Designing a minibinder against an ArsR/SmtB family transcription factor

The target is an ArsR/SmtB family transcription factor from Brucella pituitosa, or possibly one domain of it.

Target sequence: MARSDLPSGKSLETKSFLTKQQAHSIAEFLRILSNANRLKMICALMHREMCKEELAKTVGLSQSAVFQHLIVLIAGRLLHRRKISATTYYQLCPQAVADIQTVQKLLEQARAINLFSPR

Its site centers on a helical surface bearing Phe67, Gln68, Ile71, Val72, Ile74 and Ala75. Nearby are Lys52, on another helix, and the strand residues Arg81 and Tyr90. The binder, 93 residues long, meets this site with its third and fourth helices and the loop between them.

Starting sequence: NLRSILRRLKRIRKNSKGPRENLSYLKSAVEVILKRIKDEEDEDEDSERASERATMAKSILAFLSSSDESELEDDEIKTLFDEAIELFESFLD

A model of the two together, with the target as the first chain:
């Protein structure tokens, strides 16, 4: 005794597990992370807040090149800046730290099961 | 007109004190180019170049909105002008 309790004559299309807005936000976050020098800066900032000069020394770029990356990171809400005395420091926003730690954990798990094994 | 804005941005950039005194003009110029980039993006549904320019323009505006002008160093302000000039040159190319 089977009967159709589903809407007659229609199929429900299952879209992606992401809304259009969620997909855009995730893509923007990944785009920000998809630069080697920005990743180096982020890794340094996971340890402590740093000024532009310290970041430049750490990643081996000019202060101008570092500032170009800082514009992107601040606009993406991964960093905020604050001035202490005469020096401006940059710090990862707490939500960005959580997101970056999640990505780091996923990469560590992928390597542990050889998802990215070299051939 | 975009070319006249570009010429004025370059003129301001050449003066060592001009950029700091003209941050409000920089913001207005970037708002104008962003609107034009977005209008072109609607006509070119998948232009990666247009998307990258829109992203940089939005980044400059968001950065300026979140920052106190007195906390910006002169070389940082010059860099913002250089990025804006690049946006205009790339768009007008």
């Amino acid at each position: 005794m089977a009967r159709s309790d589903l809407p007659s004559g229609k199929s429900l299309e299952t879209k992606s597990f992401l809304t259009k807005q969620q997909a855009h936000s995730i893509a923007e976050f990944l785009r920000i992370l998809s630069n080697a020098n920005r990743l180096k800066m982020i890794c340094a900032l996971m340890h402590r807040e740093m000024c532009k000069e310290e970041l430049a020394k750490t990643v081996g770029l000019s202060q101008s090149a570092v500032f170009q990356h800082l514009i992107v990171l601040i606009a993406g809400r991964l960093l905020h800046r604050r001035k202490i005395s005469a020096t401006t420091y940059y710090q990862l926003c707490p939500q960005a730290v959580a997101d970056i730690q999640t990505v780091q954990k996923l990469l560590e798990q992928a390597r542990a099961i050889n998802l990215f094994s070299p051939r | 007109n975009l070319r006249s804005i570009l010429r004025r941005l370059k003129r301001i950039r050449k003066n060592s004190k001009g950029p700091r005194e003209n941050l409000s003009y920089l913001k207005s110029a970037v708002e104008v180019i962003l609107k034009r980039i977005k209008d072109e993006e609607d006509e070119d549904e998948d232009s990666e170049r247009a998307s990258e320019r829109a992203t940089m323009a939005k980044s400059i505006l968001a950065f300026l909105s979140s920052s106190d002008e007195s906390e910006l160093e002169d070389d940082e302000i010059k860099t913002l002008f250089d990025e804006a000039i690049e946006l205009f040159e790339s768009f007008l190319d």

Every structure and effect on binding described here is an estimate from a prediction model, and none has been measured. Each mutant is built from, and compared with, the best sequence so far, called the working design.

The first mutant is S67Q+E76Y. The binder's loop residue Ser67 grazes target Arg81, while Glu76, in helix 4, forms salt bridges with target Lys52 and Arg81 and rests against Phe67. The pair is predicted to destabilize the complex greatly, and no reliable binding arrangement emerges. Losing the negative charge between basic residues is a plausible cause, although the replacements cannot be separated.

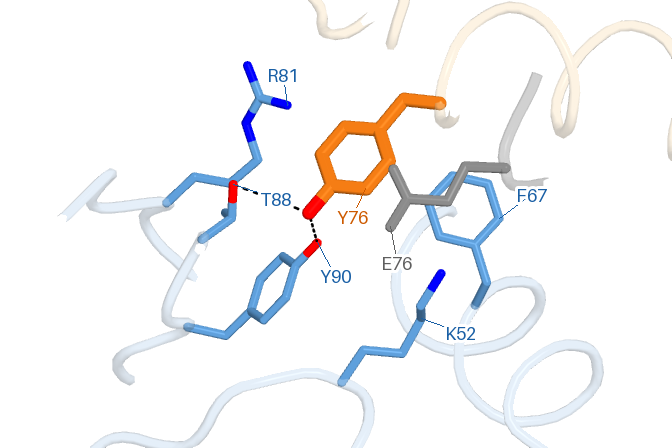
E76Y near target Lys52, Phe67 and Arg81, with the old side chain in gray, the new one in orange and target residues in blue. Here and below, any dashes link polar atoms that lie close in one sampled model; the description keeps to bonds found in a majority of the models.

E76W changes the bridging glutamate alone. The modelled interaction gets much weaker. The tryptophan lies against target Phe67, Leu70, Ile71 and Ile74 and hydrogen-bonds to Tyr90, but the glutamate's salt bridges are gone, as is the one from binder Glu73 to target Lys52. Added nonpolar contact apparently cannot repay the lost charge pairing.

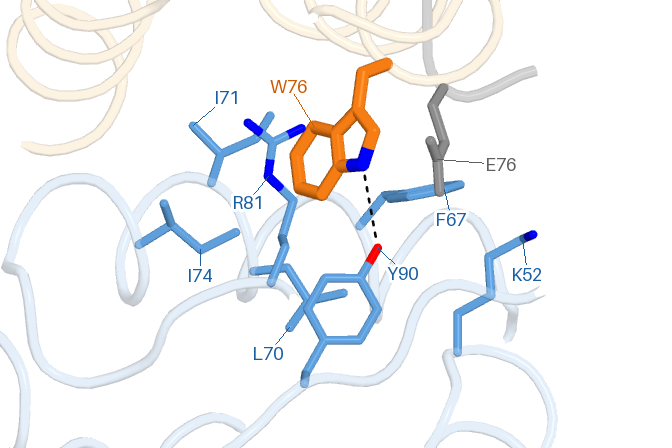
E76W among target Lys52, Phe67, Ile71, Arg81 and Tyr90.

E76D shortens the same side chain by one carbon. Predicted binding is essentially unchanged, and the starting sequence remains the working design. Aspartate keeps the contacts with target Lys52 and Phe67 but misses Arg81, which gains a hydrogen bond from binder Ser67. Retaining the charge seems sufficient here.

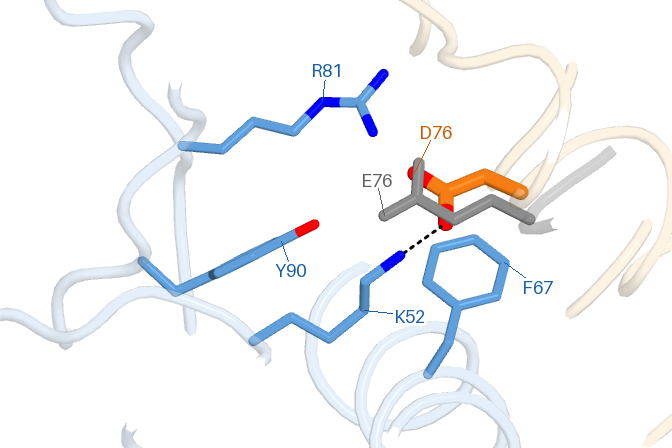
E76D beside target Lys52, Phe67, Arg81 and Tyr90.

R53N replaces a helix 3 arginine that has no lasting contact with the target. The predicted effect is positive, and this mutant becomes the working design. The asparagine makes no lasting contact either, and binder Thr79 loses its hydrogen bond to target Ser64, so the contacts do not explain the gain.

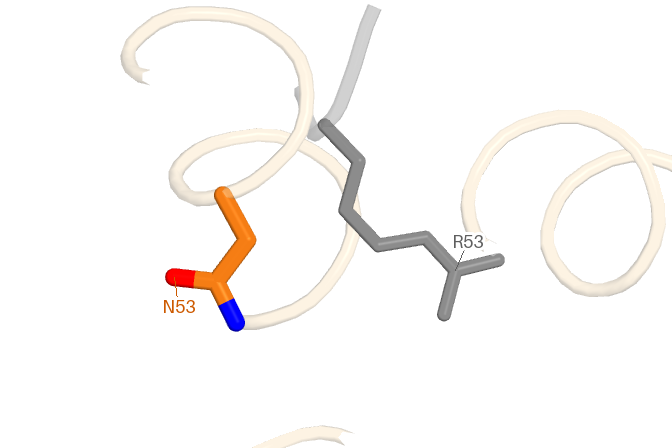
R53N, with no target residue close enough to be shown.

E76H+L80F alters two helix 4 positions. In the working design, binder Glu76 also hydrogen-bonds to target Tyr90, and Leu80 sits against target Phe67 and Ile71. The mutant is predicted to diminish binding sharply, and the model cannot place it with confidence. Histidine lacks the negative charge and phenylalanine may crowd the leucine's space; either could be responsible.

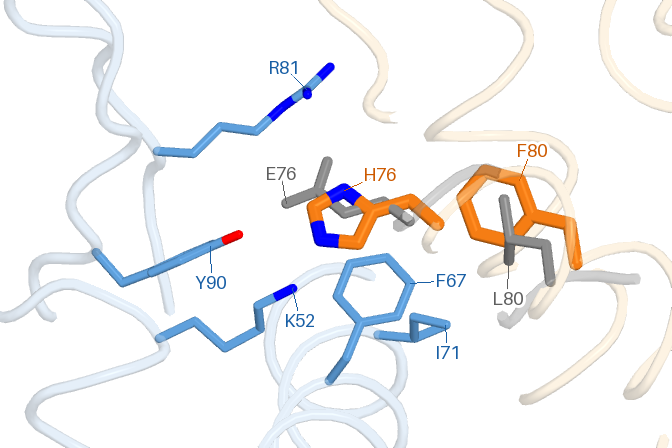
E76H+L80F facing target Lys52, Phe67, Ile71 and Arg81.

S59Q+E76R pairs a replacement of Ser59, which touches target Ile71 and Val72 from helix 3, with another at the bridging glutamate. The predicted effect is strongly negative, again without a dependable arrangement. Arginine would bring positive charge up to target Lys52 and Arg81, a likely source of repulsion, while the glutamine's share is unknown.

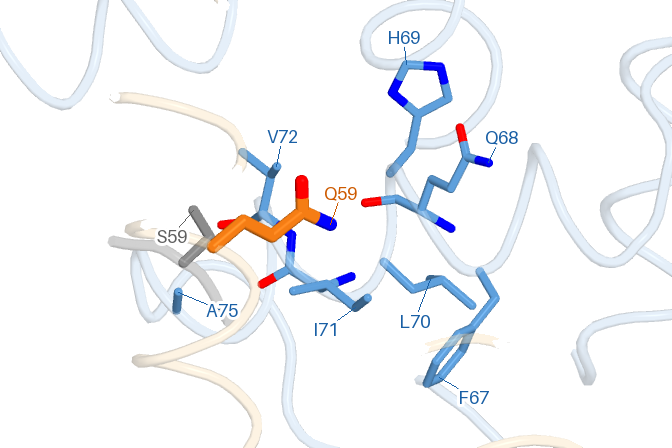
S59Q laid onto the earlier design's pose, near target Ile71, Val72 and Ala75.

In S59T+F63L, the same serine changes along with binder Phe63, whose ring contacts target Phe67, Ile71, Ile74 and Arg81. The modelled interaction gets weaker. The binder shifts, leaving Thr59 against target Ala75 and Leu63 against Arg81 alone, and binder Glu83 loses target Gln68. New contacts appear, including a salt bridge from binder Glu52 to target Arg31, but they may not make up for the ring's broad coverage.

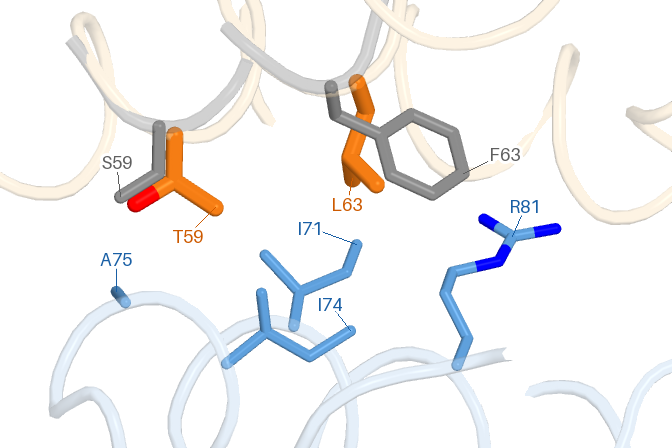
S59T+F63L near target Ile71, Ile74, Ala75 and Arg81, with the old binder laid onto the new pose.

L80H replaces only the leucine that rests on target Phe67 and Ile71. It is predicted to destabilize the complex severely, and no convincing arrangement is found. A polar ring is probably a poor partner for these nonpolar side chains.

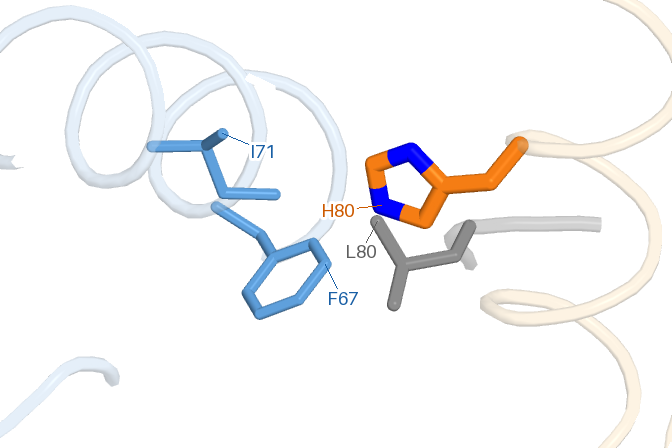
L80H opposite target Phe67 and Ile71.

E73D+E83D shortens two binder glutamates: Glu73, which pairs with target Lys52 from the loop, and Glu83, which lies against and hydrogen-bonds to target Gln68 from helix 4. The combination is predicted to diminish binding. Both polar links survive, but Asp83 no longer packs against Gln68, and binder Ser59 loses target Ile71 and Val72. The shorter side chains may give a looser fit.

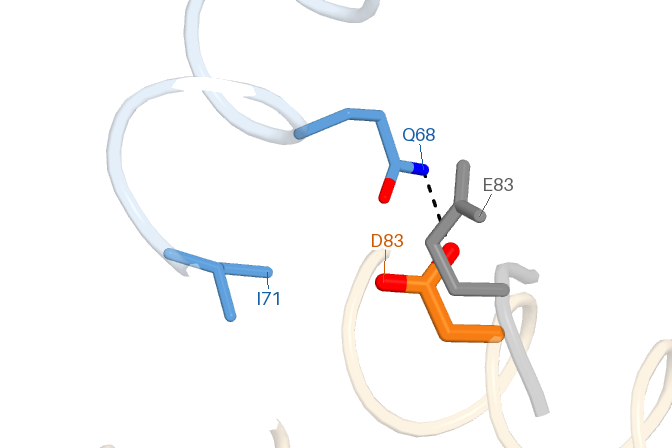
E83D beside target Gln68 and Ile71.

E73S+E76D changes two of the binder acids that pair with target Lys52. The modelled interaction gets far weaker. Ser73 only brushes the lysine, and Asp76 holds it but misses target Arg81 and Tyr90, although binder Ser67 and Glu71 now bond to Arg81. Since E76D was neutral in the starting sequence, suspicion falls on the lost charge at 73, or on the combination.

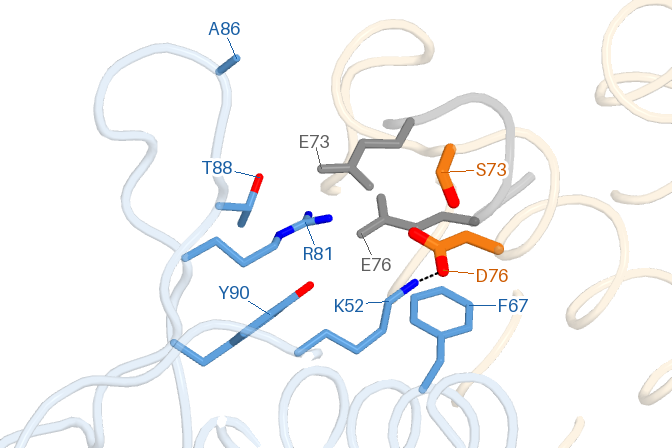
E73S+E76D near target Lys52, Phe67, Arg81 and Tyr90.

E76P puts proline in place of the glutamate linking target Lys52, Arg81 and Tyr90. The predicted effect is large and negative, with no trustworthy placement of the binder. Proline removes the charge and may also disturb helix 4.

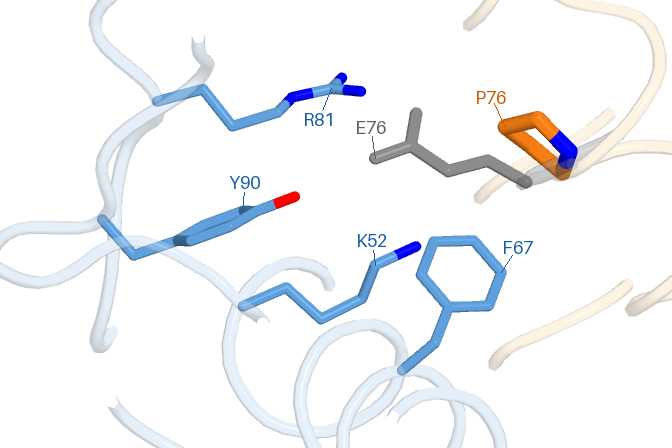
E76P opposite target Lys52, Phe67, Arg81 and Tyr90.

F63G+E76L replaces both the ring covering the target's nonpolar patch and the bridging glutamate. Predicted binding falls steeply. The binder settles in a different orientation, with Leu76 against target Ile71 and Gly63 scarcely reaching it. Removing both side chains presumably leaves little to hold the original orientation.

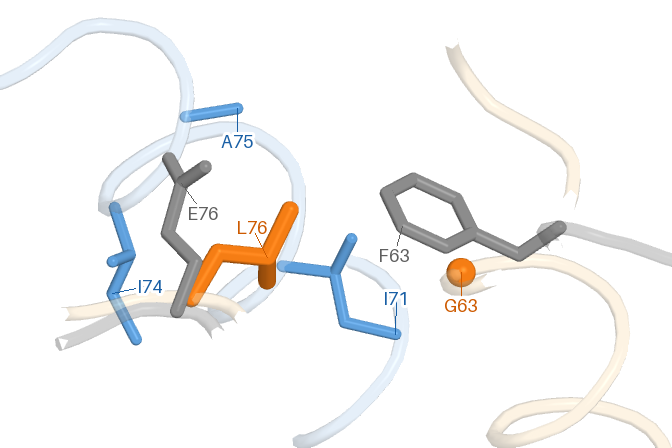
F63G+E76L near target Ile71, Ile74 and Ala75, with the old binder laid onto the new pose.

L72E+T79M changes the binder's loop residue Leu72, which skims target Arg81, and Thr79, which meets target Phe67 from helix 4. The mutant is predicted to destabilize the complex. Met79 contacts target Gln63 and Phe67, and Glu72 forms a salt bridge with Arg81, but binder Glu76 loses its own. The new acid may merely compete for an arginine that is already paired.

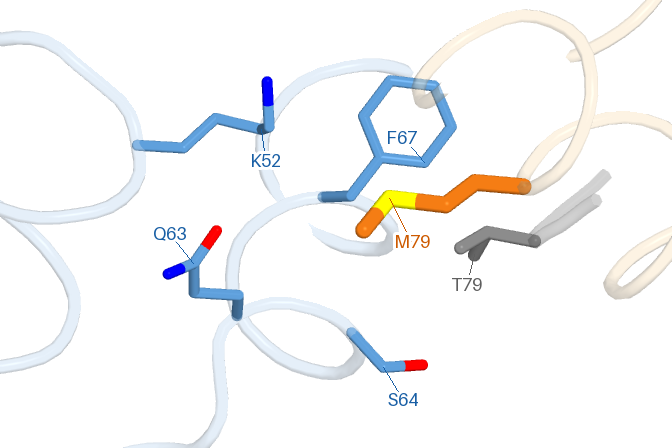
T79M near target Lys52, Gln63, Ser64 and Phe67.

E76L now exchanges the bridging glutamate for leucine while binder Phe63 stays in place. It is predicted to diminish binding greatly and yields no reliable arrangement. A nonpolar side chain of similar size evidently cannot stand in for the acid.

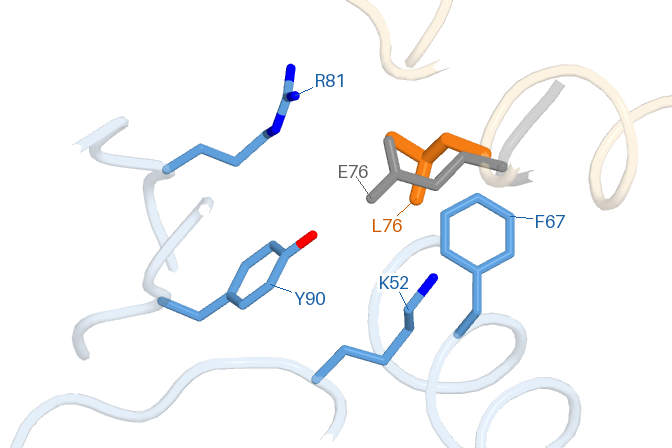
E76L facing target Lys52, Phe67, Arg81 and Tyr90.

L80A+E83F alters the helix 4 residues that meet target Phe67 and Ile71 (Leu80) and Gln68 (Glu83). The modelled interaction gets much weaker, and the binder's position becomes uncertain. Alanine probably leaves a gap over the nonpolar patch, though the bulky ring at 83 could also contribute.

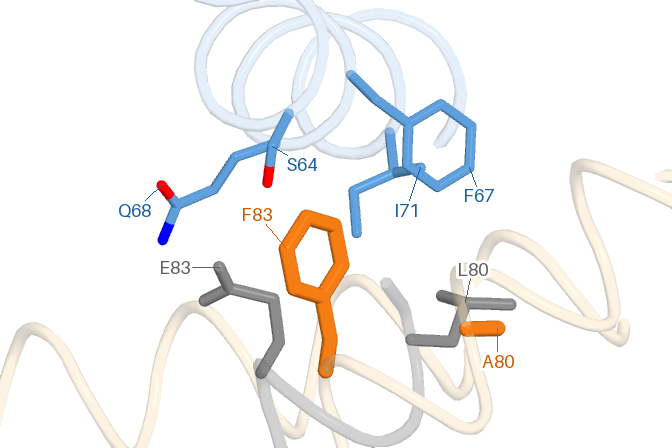
L80A+E83F near target Ser64, Phe67, Gln68 and Ile71.

E71R reverses the charge of a binder loop residue that has only slight contact with target Arg81. The predicted effect is negative. The new arginine grazes target Arg81 and Lys83, so repulsion between like charges is a reasonable explanation.

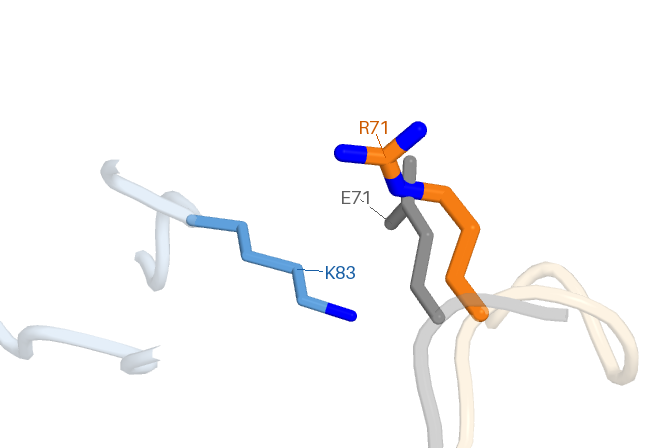
E71R near target Lys83.

A62I+E83I places isoleucine at binder Ala62, which touches target Ala75 from helix 3, and at Glu83, the partner of target Gln68. The pair is predicted to boost binding and becomes the working design. Ile62 still rests on Ala75, and Ile83 lies against Gln68 without the hydrogen bond. Fuller nonpolar packing may account for the gain, but neither replacement can be credited alone.

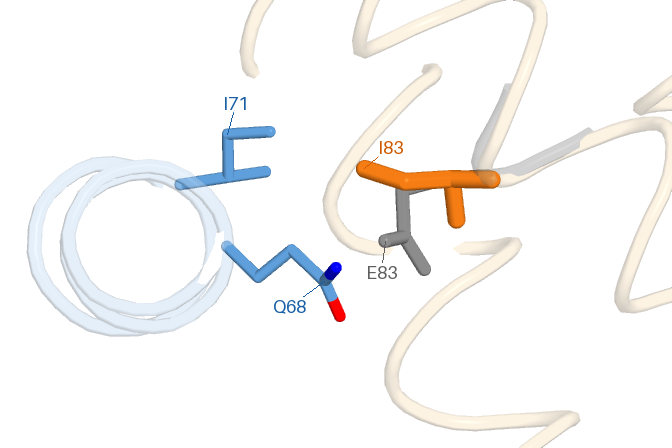
E83I beside target Gln68 and Ile71.

The best design overall is therefore R53N+A62I+E83I. Its interface is modelled with confidence, and it is predicted to bind far better than the starting sequence.

Final sequence: NLRSILRRLKRIRKNSKGPRENLSYLKSAVEVILKRIKDEEDEDEDSERASENATMAKSILIFLSSSDESELEDDEIKTLFDIAIELFESFLD

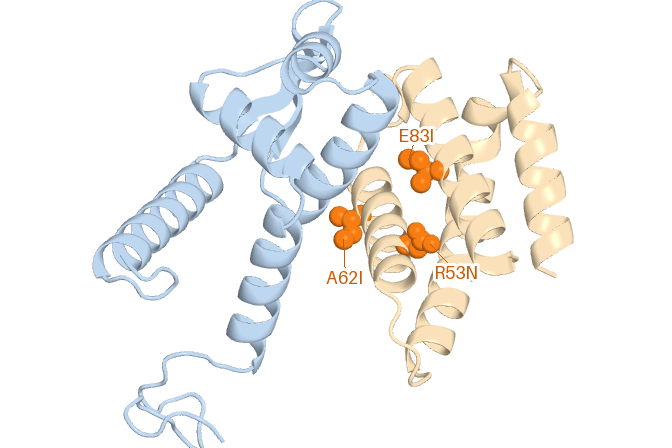
The final complex, with the target in pale blue, the binder in pale orange and side chains that differ from the start as orange spheres.

The predictions favor a binder that offers this target negative charge beside a nonpolar core. Binder Glu73, Asp75 and Glu76 gather around target Lys52, with Glu76 also reaching Arg81. Position 76 needs an acid, and aspartate serves in the starting sequence. Binder Leu80 suits target Phe67, and Phe63 covers the patch extending to Ile71 and Ile74, although the evidence for Phe63 comes only from double mutants. Isoleucines at 62 and 83 are favored as a pair against target Ala75 and Gln68, and asparagine at 53 is favored for reasons the contacts leave open. The changes to avoid are an uncharged or basic residue at 76, a polar ring at 80, a positive charge at 71 and, less certainly, a smaller side chain at 63 or loss of the acid at 73.